The target is the DNA replication and repair protein RecF from Chlamydia trachomatis serovar D.

Target sequence: MRVLSLFLKDFRNYTDLRLELGPEMNSIFGLNAQGKTNLLEALYILSLGRSFRTSRLTDAIRFGASHFFIEAVFSHKEVFHTLSIQVDKKGKKILFDGAPITKLSELVGLFPVILFSIKDIAIIEGSPSERRRFLDLLLAQASDKYTEHISLYHKALDQRNASIKAQNQKAISAWNSPLIAYGSLVAFLRNECTKKLNTIFQTLWDNTLKETLSLRYESSLITEESPTLNDIASNYYEQLRIANTKDLDLGYTMVGPHRDELLLTINDLPVAKFSSEGQKHSLLAVLRFAECVYLQEEFCIHPLLCMDDIHACLDQQRLDQLLQLSNSLGQVVTTSTICPDHRSTTSCIFHVTQAQVSLVAPQSL

Starting minibinder sequence: MSEEEREEYVYRLFQALRRAIATGKILSLVIEAYIILFEAGVDWENAEKIHKELKEVFKNYKGKSPEELYEETKKIFEKYA

A model of the two together, with the target as the first chain:
């Protein structure tokens, strides 16, 4: 995918903006609160149908306006597409090539964006559900059917839990089969994703500090290094059988991918407790690069990589490493308070002040 | 299962394969095929074998007509189901 243009109307501090992106590196610089992050938020909303800054999209409507409108023009395999989202107090309207999209599962994956931001610290410091969401969002970008499949699992889980609370063993046993079917595939896909991410992460991580960083999917359903779907399903069946009495006592299902963990370790110790803030940000930045490589290598998906406030989050050594790696990832957008020193014929530099965006002229011909 | 039911599951698998080819999304093929095979009552072992062979068809689809893809899907399903 290559993003050609972004159009904003009454979005955050932008009244009417048209931004044309370059094919490779796009560096956006300016003082804080001028509108840099708002550009990345618009790209993220187009990708996922939600903001990384607010749970309510109406918060992004410009003060005094009744709605916002955002639109991207992009190419995929030499075909041009238009994706737009309009939001007002009544809801949102999503158009892809003029056709309405009514399901989030139809949106996710059409306009793939990977975002690095300060908010990503929740992947490390948050609950296990934050780490499961990280994996699920990545897999959802690879397949619209993954989002639907997760919903089928949670529906089966909710029905089994209701049957437990009713003390209805016949109904509990009836829900075991669909729970095993849906849940085993979820655990399998998350585990395979994590193994691939870990391999890619290891190739991207600079070992000059001799730190061993790893990602590992932890599930009671997975006891082997390379389980088959059949292995996972057999384990799930057995564990549901063993746990049935405890499930009845507790009033909920103890076993399944809804309980699984993604472990992030440094030198075999939890990153959350045993790494500095700088190490956490560096890990997250490399993880976002690994997601881009994963989507490209496994699925031939070329996301737009967005990196917010890069000079505030990363030391110069790490930043130089990641910017050098970005040459192989395709299109990138960065934000910073600092103007970049390096220029190329394919690099674009934009200055933002008071919601005005201007292309900085190349220094030499 | 009846011959009519068998043809319906084969057609649904073929359509999942075609959608995956059109979008380039192999993971969508894996997920859709798994649901179809579960509904057809195919056991885990045979479903895994069908998935493996359908993925190979996806990887090697270039130069094949829709009719050829349907016949390959049918052969794979009949082999294990």
């Amino acid at each position: 995918m290559r993003v050609l243009s972004l159009f904003l109307k009454d979005f955050r501090n932008y009244t009417d903006l048209r931004l044309e992106l370059g094919p490779e590196m796009n560096s956006i610089f300016g003082l804080n609160a001028q509108g840099k992050t708002n550009l990345l938020e618009a790209l993220y909303i187009l990708s996922l149908g939600r903001s990384f800054r607010t749970s309510r999209l109406t918060d992004a409507i410009r003060f005094g306006a009744s709605h916002f409108f955002i639109e991207a023009v992009f190419s995929h395999k030499e075909v041009f597409h238009t994706l737009s989202i309009q939001v007002d107090k009544k809801g949102k309207k999503i158009l892809f090539d003029g056709a309405p999209i009514t399901k989030l599962s139809e949106l996710v994956g059409l306009f793939p964006v990977i975002l690095f931001s300060i908010k990503d610290i929740a992947i490390i410091e948050g609950s296990p559900s934050e780490r499961r969401r990280f994996l699920d969002l990545l897999l959802a970008q690879a397949s619209d059917k993954y989002t639907e499949h997760i919903s089928l699992y949670h529906k089966a889980l909710d029905q089994r839990n209701a049957s437990i609370k009713a003390q209805n063993q016949k109904a509990i046993s009836a829900w075991n089969s669909p729970l095993i079917a849906y849940g085993s595939l979820v655990a399998f896909l998350r585990n395979e994703c994590t193994k691939k991410l870990n391999t890619i992460f290891q190739t991207l991580w600079d070992n000059t500090l001799k730190e061993t960083l790893s990602l590992r999917y932890e599930s009671s359903l997975i006891t082997e290094e390379s389980p088959t779907l059949n292995d996972i399903a057999s384990n799930y069946y057995e564990q549901l059988r063993i746990a049935n009495t405890k499930d009845l006592d507790l009033g909920y299902t103890m076993v399944g991918p809804h309980r699984d963990e993604l472990l992030l370790t440094i030198n075999d110790l939890p990153v959350a407790k045993f790494s500095s803030e700088g190490q956490k940000h560096s890990l997250l930045a490399v993880l976002r690069f690994a997601e881009c490589v994963y989507l490209q290598e496994e699925f031939c998906i070329h996301p737009l990589l967005c990196m917010d406030d890069i000079h505030a989050c990363l030391d110069q050594q790490r930043l130089d490493q990641l910017l050098q790696l970005s040459n192989s990832l395709g299109q990138v957008v960065t934000t910073s308070t600092i103007c970049p020193d390096h220029r190329s014929t394919t690099s674009c530099i934009f200055h933002v002040t008071q919601a005005q965006v201007s292309l900085v002229a190349p220094q030499s011909l | 299962m009846s011959e009519e039911e068998r043809e319906e599951y084969v057609y649904r698998l073929f359509q999942a394969l075609r959608r995956a080819i059109a979008t380039g999304k192999i993971l969508s093929l894996v997920i859709e095929a798994y649901i179809i095979l579960f509904e057809a009552g195919v056991d885990w072992e045979n479903a895994e074998k069908i998935h493996k062979e359908l993925k190979e068809v996806f990887k090697n689809y270039k130069g094949k007509s829709p009719e050829e893809l349907y016949e390959e899907t049918k052969k794979i399903f009949e082999k294990y189901a």

All structures and binding outcomes described here are computed predictions, not measurements.

Trial 1. Binder E32 forms a salt bridge with target K145, while binder Y34 hydrogen-bonds to the backbone of target A181 and rests against A181, L185 and L229. Do E32D and Y34F compromise binding relative to the parent, the best design so far?

Result: Yes, predicted binding is weaker, and the starting design remains the parent. The variant has no reliable placement on the target. Shortening the acid or removing the tyrosine hydroxyl could each cost a polar interaction.

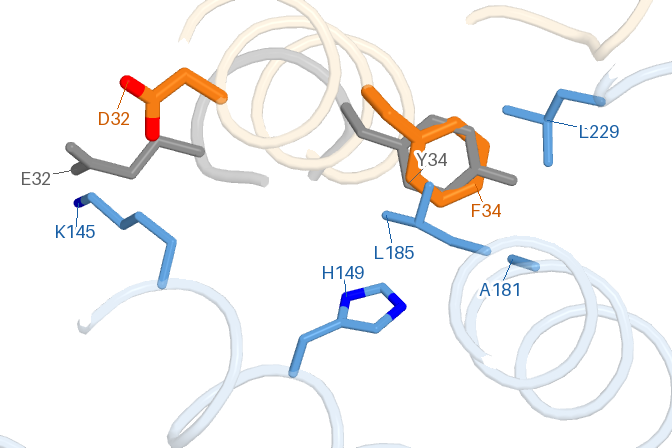
Y34F and E32D are shown near target K145, A181 and L185, with old side chains gray, new ones orange and target residues blue. The close-ups each come from a single predicted structure, whose polar contacts are dashed; the text counts only contacts that most of the models share.

Trial 2. Binder K25 sits in a loop and only grazes target G109 and A142. Does K25V damage binding?

Result: It does; predicted binding suffers badly, and no dependable complex emerges. The lysine's slight contacts do not explain so large a loss.

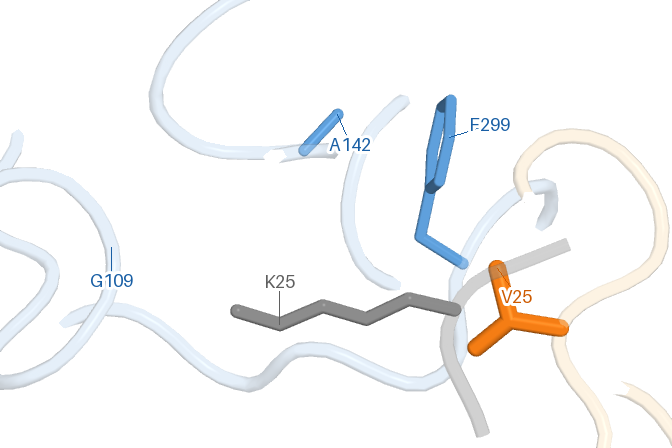
K25V is shown with target G109, A142 and F299.

Trial 3. Binder E32, in helix 2, lies against target K145 and pairs with its charge. What does E32L do to the strength of the complex?

Result: It greatly weakens the modelled complex, leaving the binder's position uncertain. Leucine cannot form a salt bridge, which suggests that a negative charge beside K145 matters to this parent.

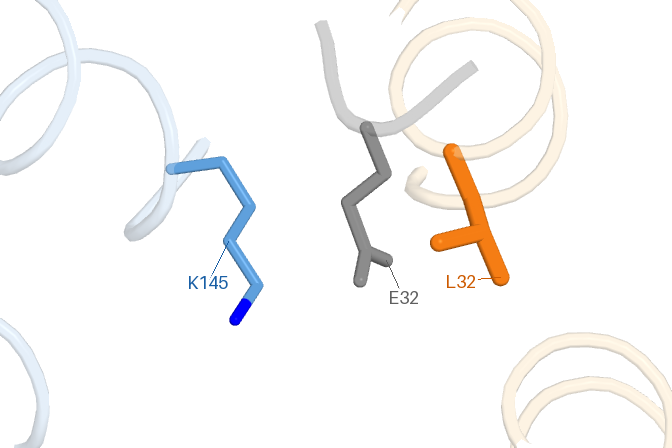
E32L is overlaid on the parent's pose beside target K145.

Trial 4. Binder Y34 touches target A181, L185 and L229, and binder F38, a helical turn away, also meets A181. Is complex formation favoured or disfavoured by Y34A with F38W?

Result: Strongly disfavoured in the prediction, with no trustworthy bound arrangement. Alanine may leave a gap where the ring was, and tryptophan may crowd its surroundings, but their effects cannot be separated.

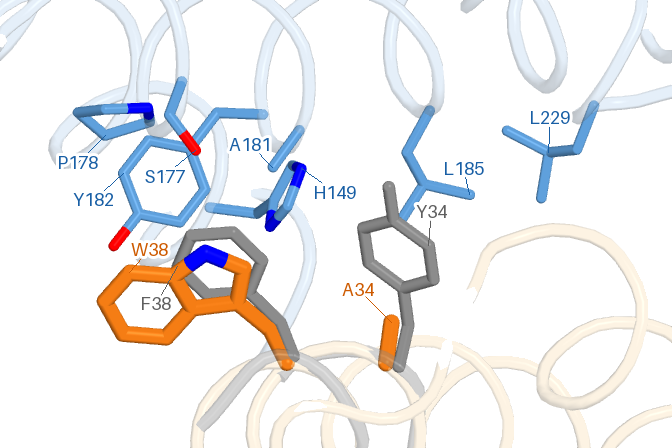
Y34A and F38W are overlaid on the parent's pose near target P178, A181, L185 and L229.

Trial 5. In helix 2, binder L27 nestles against target S143, L189 and F299, E32 pairs with target K145, and Y34 bonds to the backbone of target A181. What is the binding outcome of L27Y, E32W and Y34I?

Result: A large predicted reduction, and the binder finds no clear seat. Losing the acid may contribute, as E32L suggests, though the bulkier residue at 27 and the missing ring at 34 could also hurt.

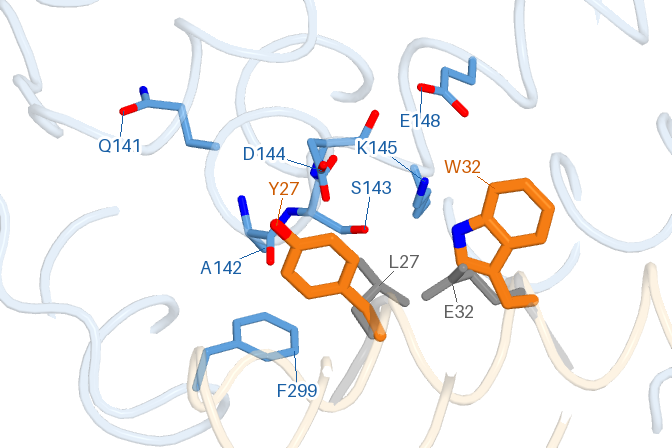
L27Y and E32W are overlaid on the parent's pose near target S143, K145 and F299.

Trial 6. Binder K25 brushes target G109 and A142, I26 leans on target F299, and W44 in helix 3 covers target I180, A181, L229, N230 and A233. Do K25W, I26M and W44F compromise binding?

Result: Yes, severely, according to the prediction, which yields no reliable interface. Replacing K25 is also costly in trial 2, but no single mutation can be blamed here.

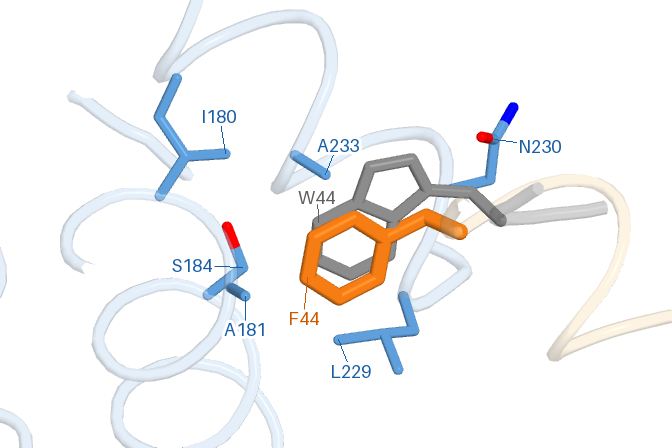
W44F is shown with target I180, A181, L229, N230 and A233.

Trial 7. Binder L27 contacts target S143, L189 and F299. In helix 3, binder E45 skims target N230 and E48 rests on target T228. Do L27R, E45N and E48D damage binding?

Result: They do; computed binding falls sharply, and the bound geometry is unresolved. Placing a charged arginine beside hydrophobic L189 and F299 is a plausible cause, although the helix 3 mutations may share responsibility.

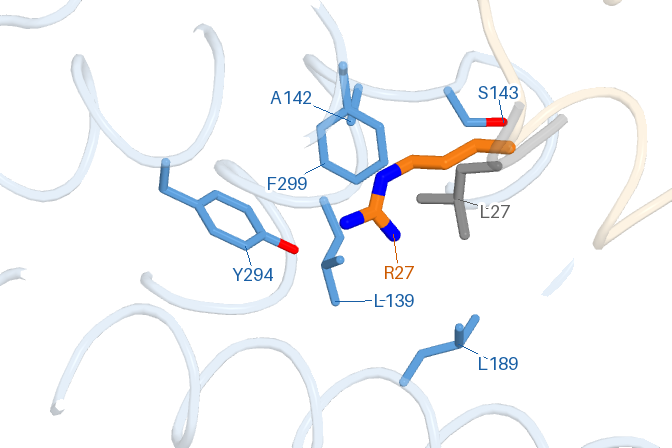
L27R is overlaid on the parent's pose among target L139, S143, L189 and F299.

Trial 8. Binder S28, early in helix 2, hydrogen-bonds to target S143. What does S28N do to the strength of the complex?

Result: It greatly strengthens the predicted complex, and this variant becomes the parent. N28 keeps the bond to S143, adds one to target D144, and fits against S143 and K145. The longer amide side chain probably reaches polar partners that serine cannot. Elsewhere, binder K25 gains a salt bridge with target D144, I31 reaches target L185, and I35 meets target H149, suggesting that the whole helix sits better.

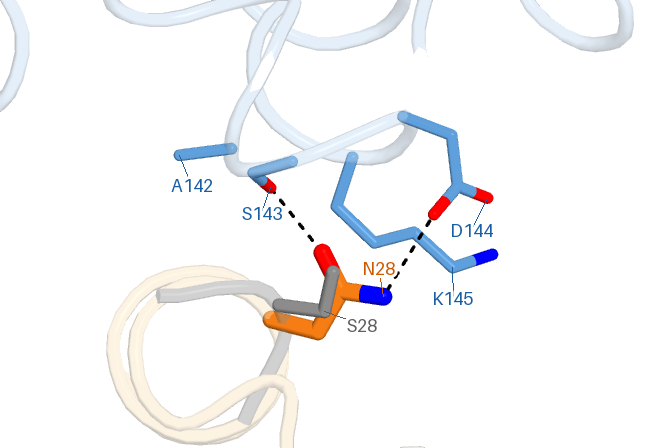
S28N is shown with target A142, S143, D144 and K145.

Trial 9. In this parent, binder Y34 lies against target L185 and L229, and binder I35 against target H149 and Y182. Is complex formation favoured or disfavoured by Y34H with I35T?

Result: Favoured in the prediction, and both mutations are carried forward. H34 hydrogen-bonds to the backbone of target A181 and retains contact with L185, though not L229. T35 only grazes H149. The backbone bond may outweigh the lost packing, but neither mutation is tested alone.

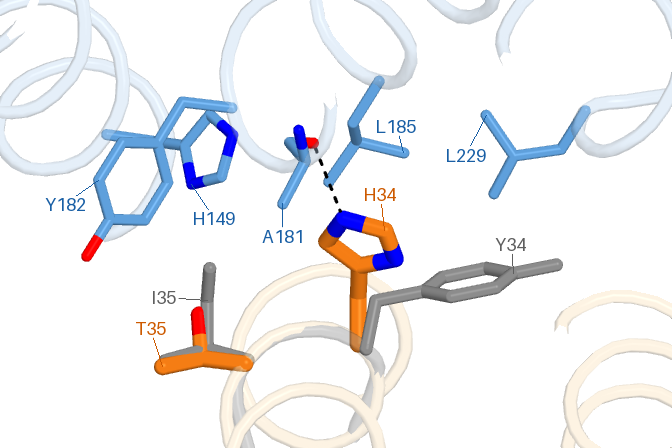
Y34H and I35T are shown with target H149, A181, Y182 and L185.

Trial 10. Binder T35 hardly reaches target H149, W44 lies across target A181, L229, N230 and A233, and H51 in helix 3 has no lasting contact with the target. What is the binding outcome of T35I, W44F and H51Y?

Result: A predicted improvement, making this the parent. The restored I35 again meets target H149 and Y182. F44 keeps A181, N230 and A233 but gives up L229, which binder H34 now contacts and Y51 lightly brushes. Recovered hydrophobic packing at 35 is a reasonable explanation, though the credit cannot be divided. W44F also appears in trial 6, so a mutation from a losing combination can still belong in a winning one.

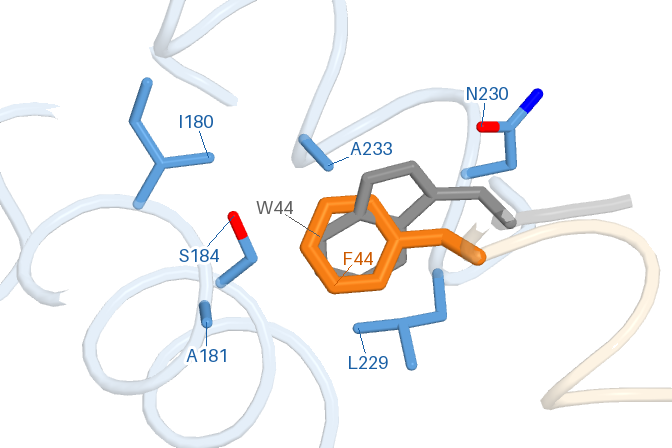
W44F is shown with target A181, L229, N230 and A233.

Trial 11. Binder I31, in helix 2, is surrounded by target K145, Y146, H149, L185 and L189, while binder E45 rests on target N230. Do I31V and E45K compromise binding?

Result: No, the variant roughly matches the parent in predicted binding, and the parent is kept. V31 loses only L189, K45 makes faint contact with N230, and binder N28 gains a bond to the backbone of target D144. A slightly smaller hydrophobic residue at 31 and a reversed charge at 45 appear tolerable together.

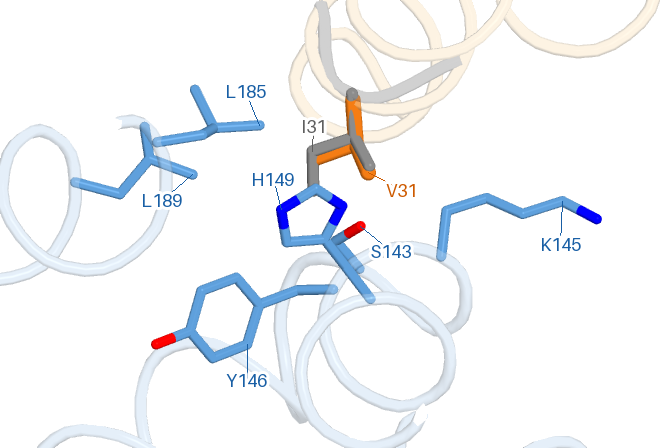
I31V is shown among target K145, Y146, H149, L185 and L189.

Trial 12. Binder E32 now touches target K145 without a salt bridge. Does E32D damage binding?

Result: It does not; predicted binding is stable, and the parent keeps E32. D32 forms a salt bridge with K145, but binder R19 also comes close to that lysine, and repulsion between these positive charges may offset the gain. Either acid seems to serve in this parent.

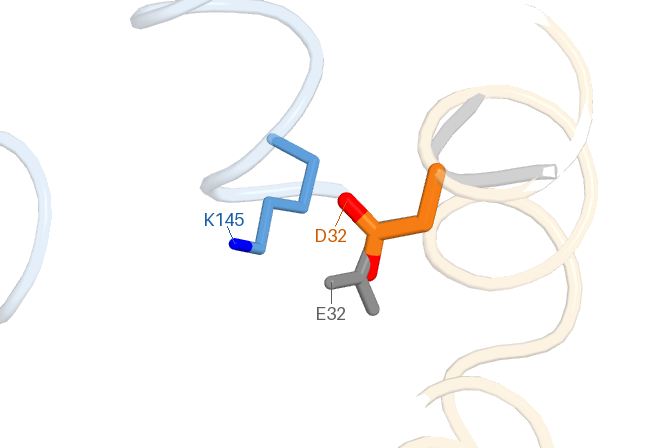
E32D is shown beside target K145.

Trial 13. Binder K25 forms a salt bridge with target D144, I26 rests on target F299, and I31 sits among target K145, Y146, H149, L185 and L189. What do K25I, I26K and I31T do to the strength of the complex?

Result: They are predicted to weaken it greatly, and no convincing bound structure remains. Each is a possible culprit: K25I removes a charge partner, I26K puts a charge beside an aromatic ring, and I31T brings a hydroxyl into a largely hydrophobic site.

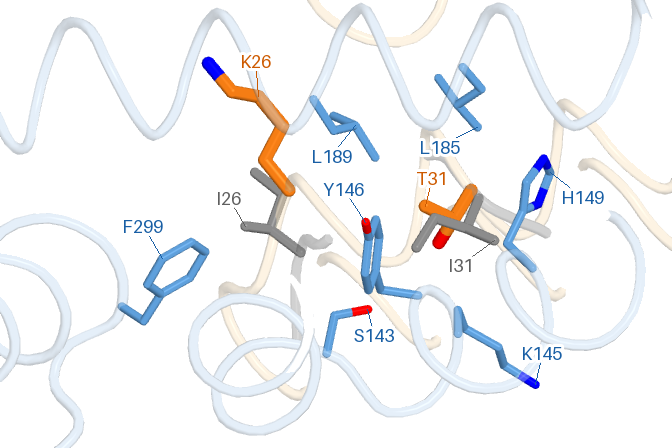
I31T and I26K are shown with target Y146, L185, L189 and F299.

Trial 14. Binder F44 contacts target A181, N230 and A233. Is complex formation favoured or disfavoured by F44Y?

Result: Neither; predicted formation is essentially unaffected, so F44 stays. Y44 adds a hydrogen bond to the A181 backbone and reaches target L229, while binder H34 loses its contact with L229. The changes may simply balance out.

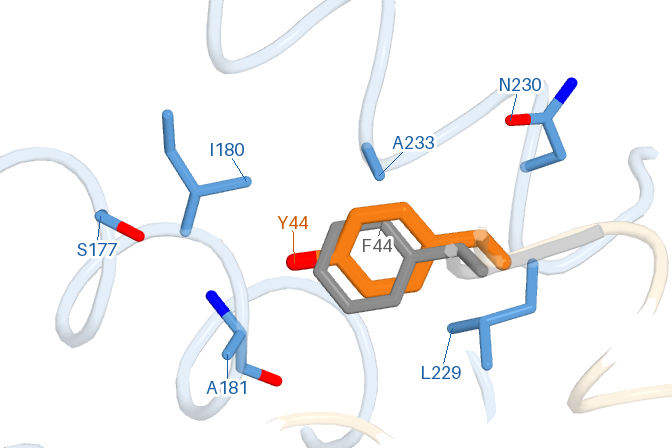
F44Y is shown with target A181, L229, N230 and A233.

Trial 15. Binder I31 fills the space by target K145, Y146, H149, L185 and L189. Binder H34 bonds to the backbone of target A181 and touches L185 and L229. What is the binding outcome of I31M with H34E?

Result: A large reduction in computed binding. M31 keeps the same neighbours, but E34 retains only L185. Binder I26 also loses target F299, I35 loses target Y182, and N28 loses its bond to the backbone of target K145, although E45 gains a backbone hydrogen bond to target N230. Charged glutamate cannot donate a hydrogen bond and probably suits these nonpolar surroundings poorly, but methionine may also shift the helix.

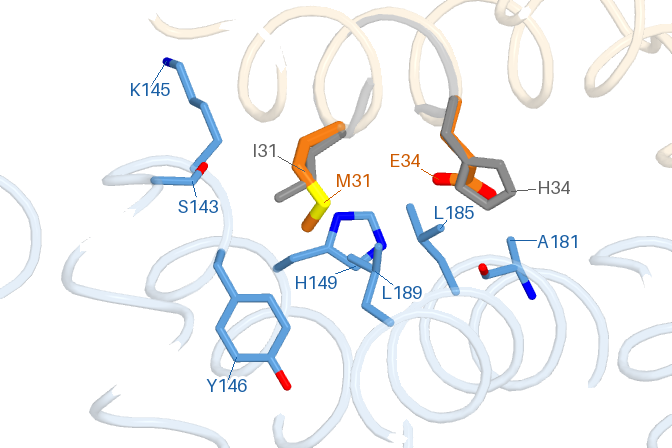
I31M and H34E are shown with target Y146, H149, A181, L185 and L189.

Trial 16. Binder L27 fits against target S143, L189 and F299, and binder F38 against target S177, P178 and A181. Do L27I and F38K compromise binding?

Result: Yes, predicted binding is far weaker, and the parent stands. I27 keeps the same partners, while K38 loses S177. The salt bridge from binder K25 to target D144 disappears, as does the packing of binder I26 against target F299 and of binder N28 against target S143. Isoleucine's different branching may unsettle its neighbours, or lysine may be a poor substitute for the ring.

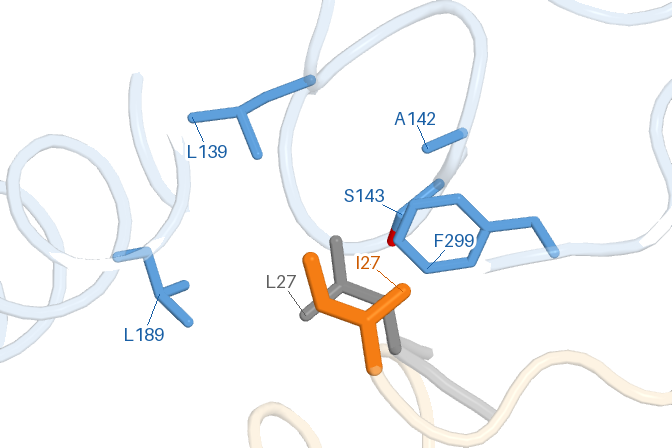
L27I is shown with target L139, A142, S143, L189 and F299.

The best design overall comes from trial 10. It carries S28N, Y34H, W44F and H51Y, has a confidently modelled interface, and is predicted to bind far better than the start.

Final sequence: MSEEEREEYVYRLFQALRRAIATGKILNLVIEAHIILFEAGVDFENAEKIYKELKEVFKNYKGKSPEELYEETKKIFEKYA

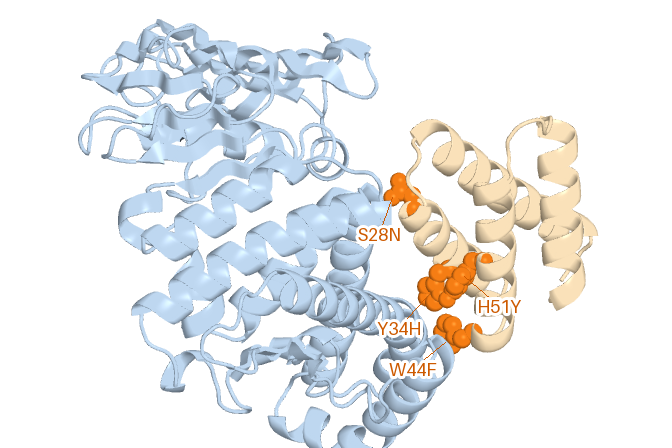
The final complex is shown with the target pale blue, the binder pale orange, and side chains that differ from the start as orange spheres.

The predictions favour a binder that lays helix 2 along RecF, with polar residues facing target S143, D144 and K145. Asparagine at binder position 28 gives the clearest gain, probably through its hydrogen bonds to this stretch. Lysine at 25 complements target D144, and an acid at 32, either glutamate or aspartate in the best design, complements target K145.

Beside this polar patch, the favoured side chains are hydrophobic: binder I26 and L27 against target F299, isoleucine or perhaps valine at 31 against target Y146 and L185, and I35 against target H149 and Y182. Rings are favoured around target A181, with histidine at binder position 34 to bond to the backbone, phenylalanine at 38, and phenylalanine or tyrosine at 44 in helix 3.

The predictions argue most directly against replacing binder K25 or E32 with an aliphatic residue. They also discourage charges at 26, 27, 34 and 38, a polar residue at 31, and removal of the ring at 34, although those warnings rest on trials with several mutations at once.